# Nanobody substitutions against a Nostocales Mrr domain protein

The target is a restriction endonuclease type IV Mrr domain-containing protein from Nostocales.

Target sequence: MMLVGQLRQYGFQAKTEVKFNGGYADIYTNWQGNTIIEIKKYLTRKTIYEAFGQLNLYSRGGDYKLVIAGFNPSDPNEQESSLRIASIVEQDGRVQVLFIDANSSY

Starting nanobody, numbered sequentially along the chain: QVQLVESGGGSVQAGGSLRLSCAASGQTSNIDTLGWFRQAPGKEREGVAALIKPFGGTYYADSVKGRFTVSLDNAKNTVYLQMNSLKPEDTALYYCAARRHVSFSLKGLRGADYWGQGTQVTVSA

All structures and binding outcomes described here were predicted computationally, not measured.

## Design 1: D32N+H101A

D32N+H101A increased predicted affinity over the starting nanobody, and this design became the parent. In CDR3, H101 had rested against target N72 and F99; the smaller alanine kept F99 and reached target D101 in place of N72. In CDR1, residue 32 lost its negative charge but only grazed target L98 in either form. Binder I52 lost contact with target Y10. A closer CDR3 fit is a plausible explanation, although neither substitution was tested alone.

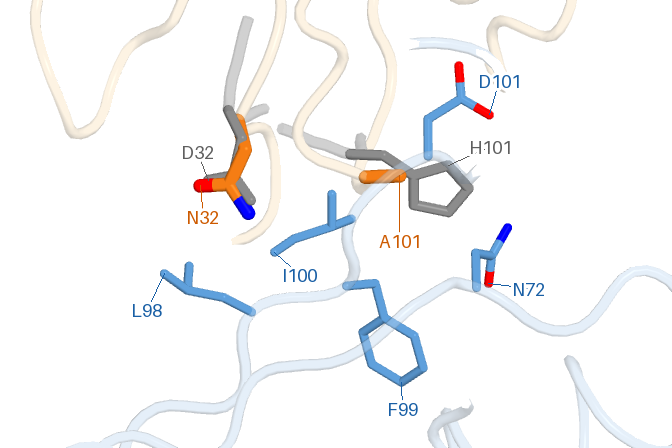
D32N+H101A near target N72, L98, F99 and D101, with old side chains in gray, new ones in orange and target residues in blue. These views use one predicted model apiece and draw its polar contacts as dashes; the text follows the consensus of the predictions, so the two can differ.

## Design 2: N30T

N30T left predicted affinity essentially unchanged and was not kept. Neither side chain at this CDR1 position made lasting contact with the target. Elsewhere, binder P54 settled against target W31, while binder S103 lost its hydrogen bond to target D101.

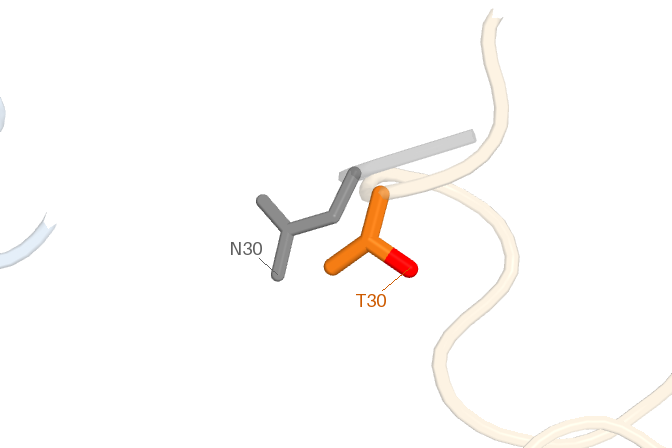
N30T, with no target residue near enough to be drawn.

## Design 3: S103K

With S103K, predicted affinity decreased sharply, and the parent stayed. The CDR3 serine had hydrogen-bonded to target D101. Lysine might seem a natural partner for that aspartate, but the complex could not be modelled reliably. The long side chain may simply have lacked room.

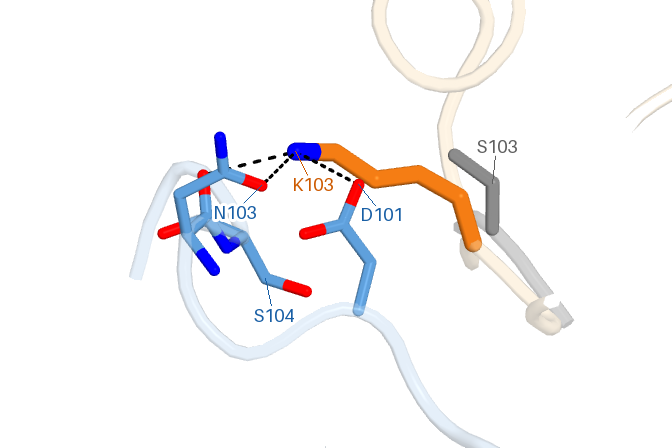
S103K beside target D101, N103 and S104.

## Design 4: S103A

S103A made no appreciable difference to predicted affinity, so serine remained. Alanine gave up the hydrogen bond and only brushed target D101 and S104, while binder P54 gained contact with target W31. Together with the lysine result, this suggested that small size mattered more at binder position 103 than the hydroxyl did.

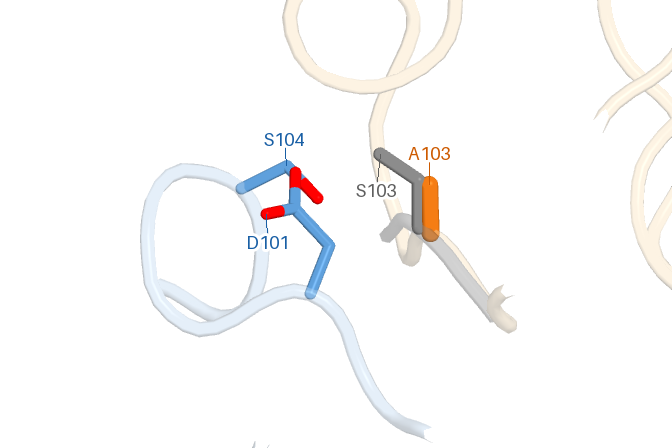
S103A next to target D101 and S104.

## Design 5: F104Y

Predicted affinity decreased with F104Y, which was dropped. In CDR3, F104 had nestled against target M2, Q6 and I100, with a backbone hydrogen bond to target S104. Tyrosine touched Q6, I100 and S104 but lost M2 and that bond. New contacts from binder P54 to target W31 and binder V102 to target L98 did not compensate. The added hydroxyl may have shifted the ring within a partly nonpolar site.

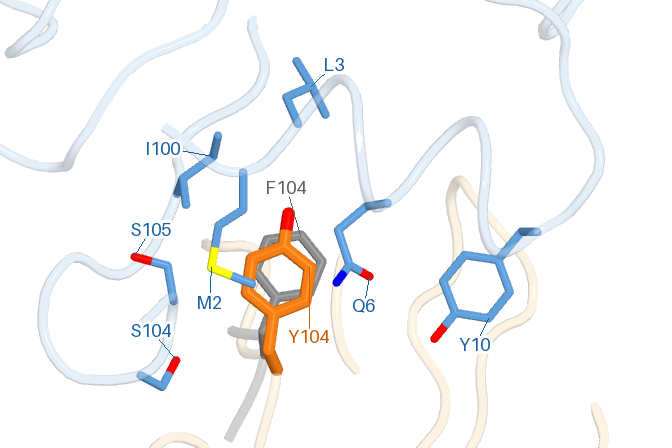
F104Y among target M2, Q6, I100 and S104.

## Design 6: N32L+P54R

N32L+P54R decreased predicted affinity, and neither substitution was retained. Leucine in CDR1 exchanged a glancing contact with target L98 for packing against target F99. In CDR2, arginine lay against target Q96 and hydrogen-bonded to it, but proline's backbone hydrogen bond to target W31 disappeared. Binder N30 also reached target L83, and binder R100 formed a salt bridge with target E80. Losing the proline's hold on W31 may have outweighed these gains, though the two substitutions could not be separated.

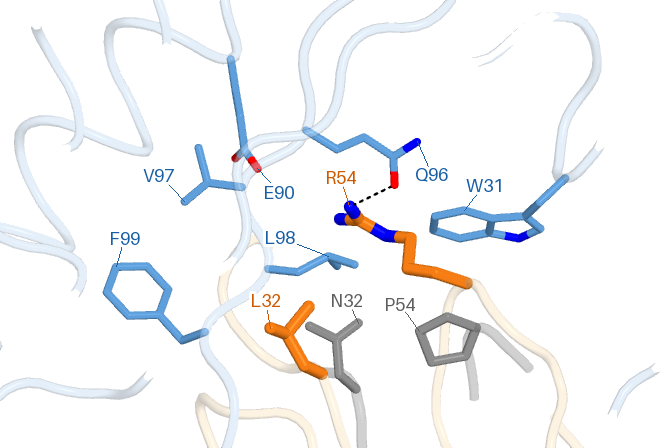
N32L+P54R near target W31, Q96, L98 and F99.

## Design 7: R99P

R99P caused a large decrease in predicted affinity and was discarded. R99, in CDR3, had lain against target D101 and formed a salt bridge with it. The proline variant gave no dependable model of the complex. Proline restricts the backbone and removes an amide hydrogen, so it may have distorted the loop.

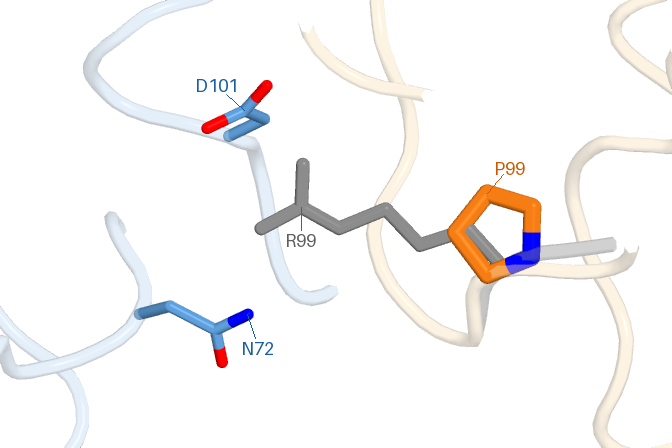
R99P near target N72 and D101.

## Design 8: R99L

R99L increased predicted affinity and was carried into the new parent. Leucine still lay against target D101, without a salt bridge. Binder I52 regained target Y10, and binder V102 met target L98. The charge pair was evidently dispensable, which made backbone disruption the likelier problem with proline. A compact hydrophobic side chain may have let the neighboring loops seat better.

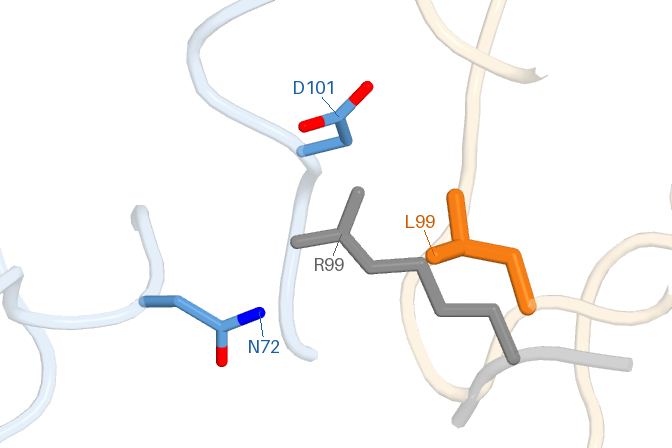
R99L beside target N72 and D101.

## Design 9: L99W

Enlarging the same residue with L99W decreased predicted affinity, so leucine stayed. Tryptophan lost the contact with target D101 and found no consistent replacement, although binder R100 reached target L83. Hydrophobicity alone appeared insufficient here, perhaps because the broad, rigid ring could not fit where leucine had.

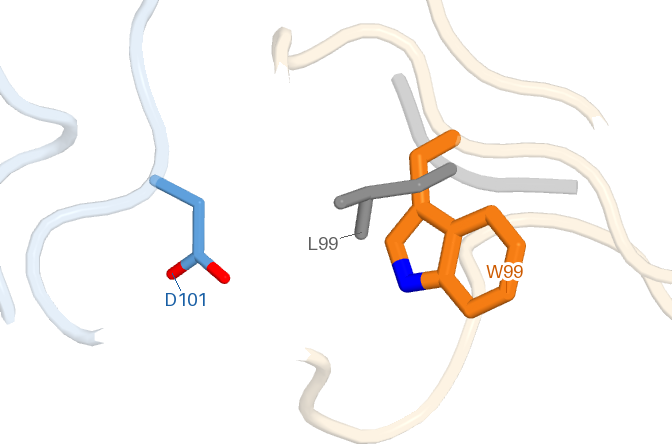
L99W with target D101.

## Design 10: S105Y

Predicted affinity held about level with S105Y, and the parent was unchanged. The CDR3 serine had skimmed target N103 and S104, whereas tyrosine leaned on both more fully. Covering more of these polar residues brought no evident benefit.

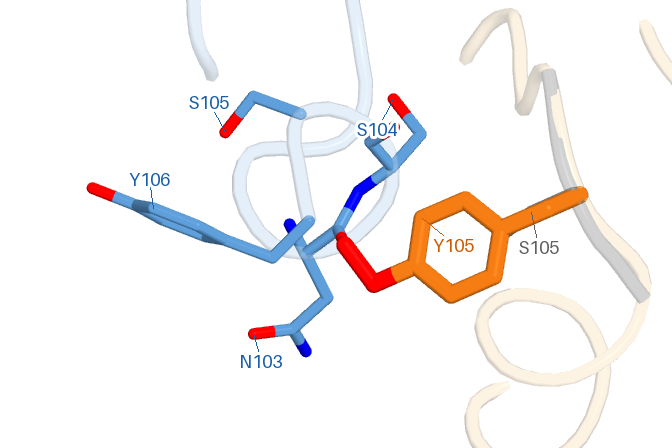
Binder S105Y alongside target N103, S104, S105 and Y106.

## Design 11: P54G

P54G decreased predicted affinity steeply and was set aside. In the parent, P54 sat against target W31 and L98 and made a backbone hydrogen bond to W31. With glycine, the binding position became too uncertain to interpret. Glycine removes both a nonpolar ring and a backbone restraint, so proline probably contributed packing, CDR2 shape or both. That reading also fitted the decrease in the design containing P54R.

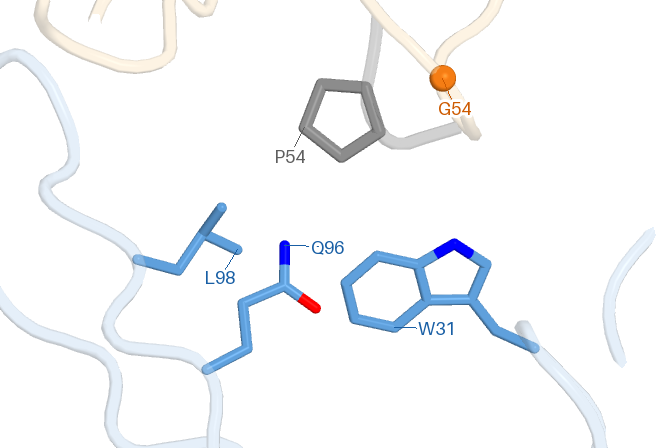
P54G laid onto the parent's pose, near target W31, Q96 and L98.

## Design 12: Y59I

Y59I had little effect on predicted affinity and was not adopted. The CDR2 tyrosine had made only marginal contact with target Y10, and isoleucine made none that persisted. The aromatic ring seemed to contribute little.

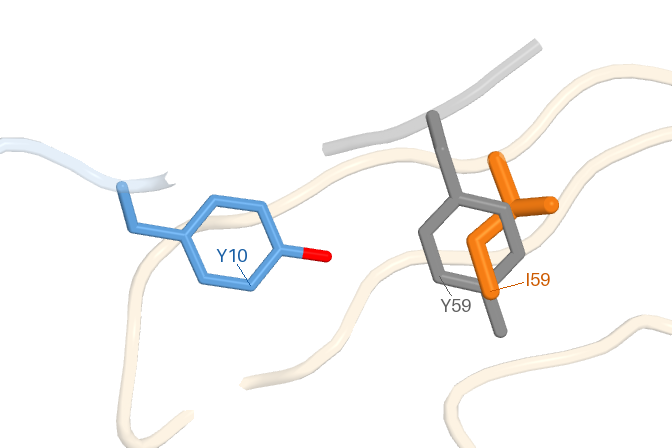
Y59I near target Y10.

## Design 13: Y59P+F104W

The pair Y59P+F104W decreased predicted affinity, leaving the parent in place. Proline lost the faint contact with target Y10. Binder F104 had touched target Q6, I100 and S104; tryptophan spread across target M2, L3, Q6 and Y10 and made a backbone hydrogen bond to S104, but left I100. Meanwhile, binder I52 lost target Y10 and binder F55 lost target L3. The larger ring may have displaced CDR2 from that helix, or the proline may have disturbed CDR2 directly.

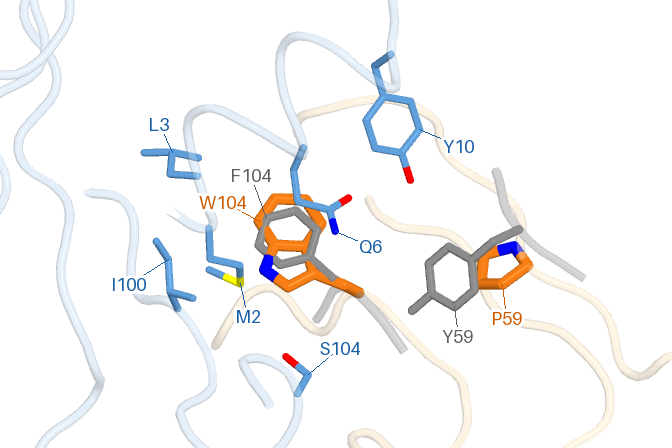
Y59P+F104W near target M2, L3, Q6, Y10, I100 and S104.

## Design 14: F104L

A large decrease in predicted affinity followed F104L, and phenylalanine was retained. The parent's ring had lain against target Q6, I100 and S104, but the leucine variant could not be placed with confidence. Given the tyrosine and tryptophan designs, the site appeared to favor a flat, nonpolar ring of phenylalanine's size.

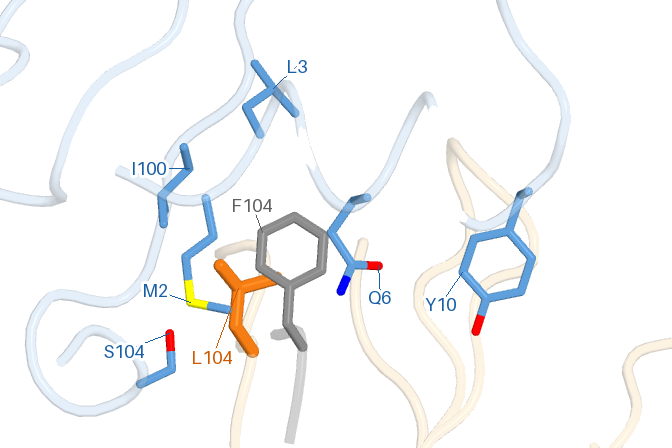
F104L among target M2, Q6, I100 and S104.

## Design 15: S103L

S103L decreased predicted affinity and was not carried forward. Serine only lightly touched target D101 and S104 in this parent, and leucine pressed against both. Binder Y59 gained hydrogen bonds to target Q6 and Y10, and binder R100 met target L83. However, binder I52 lost target Y10 and binder L99 lost target D101. As with lysine, extra bulk probably interfered with the seating of CDR3.

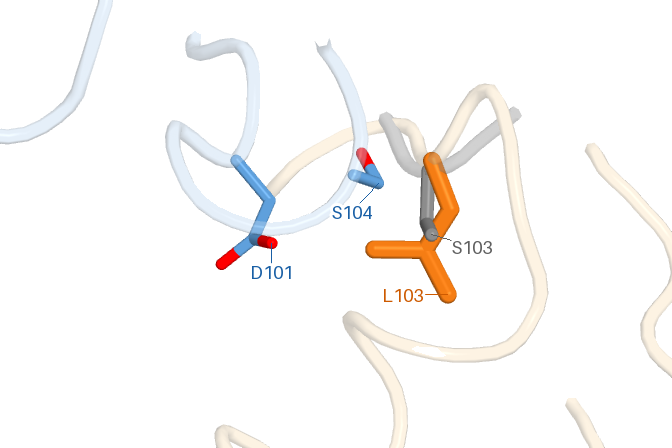
S103L against target D101 and S104.

## Design 16: N32T

With N32T, predicted affinity increased, and threonine was kept. Asparagine had grazed target L98, while threonine had no persistent target contact, so direct contacts did not explain the gain. Binder R100, however, formed a salt bridge with target E80 and lay against target L83. Threonine may have helped position CDR3 indirectly, although each of those R100 contacts had also appeared in a design with decreased predicted affinity.

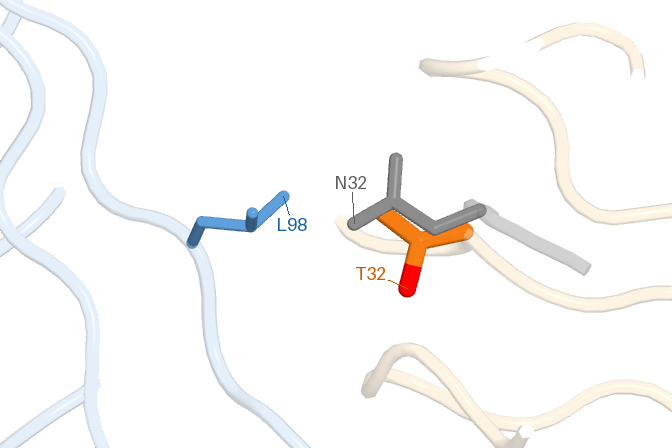
N32T near target L98.

## The final design: D32T+R99L+H101A

Design 16 was the best overall, with a large increase in predicted affinity over the starting nanobody. Its interface was modelled with moderate confidence.

Final sequence: QVQLVESGGGSVQAGGSLRLSCAASGQTSNITTLGWFRQAPGKEREGVAALIKPFGGTYYADSVKGRFTVSLDNAKNTVYLQMNSLKPEDTALYYCAALRAVSFSLKGLRGADYWGQGTQVTVSA

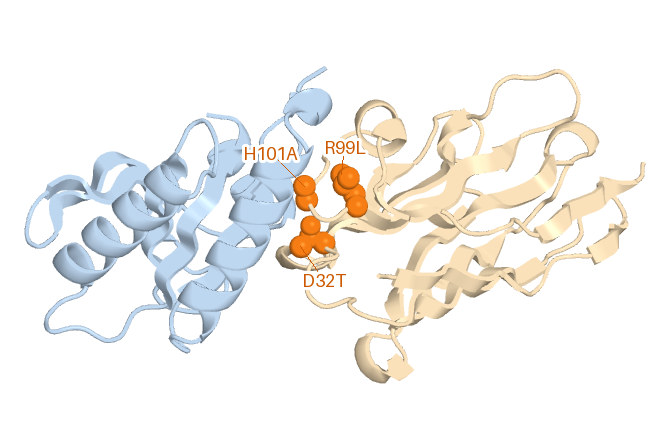
The whole final complex, with the target in pale blue, the binder in pale orange and the side chains changed by D32T+R99L+H101A as orange spheres.

## What the predictions favor against this target

The modelled interface centered on CDR3 running along the target's L98–D101 stretch. Binder V102 made backbone hydrogen bonds with target F99 and D101, flanked by binder A101 and S103, while binder R100 reached target E80 and L83. In CDR2, I52 and F55 together covered target L3, L7, Y10 and W31. Binder I52, F55, R100 and V102 were never substituted, so their importance rests on contacts alone.

The predictions favor leucine at binder position 99, a small residue at 103 and phenylalanine at 104, facing target M2, Q6 and S104. They also favor proline at binder position 54, against target W31 and L98, and threonine at 32. Alanine at binder position 101 was supported only as part of a pair. The substitutions tried singly at binder positions 30, 59 and 105 made little difference.

On the same evidence, avoid proline or tryptophan at binder position 99, bulky residues at 103, glycine at 54 and replacements for F104. Near target D101, shape appeared to matter more than complementary charge, and added contacts alone were a poor guide to predicted affinity.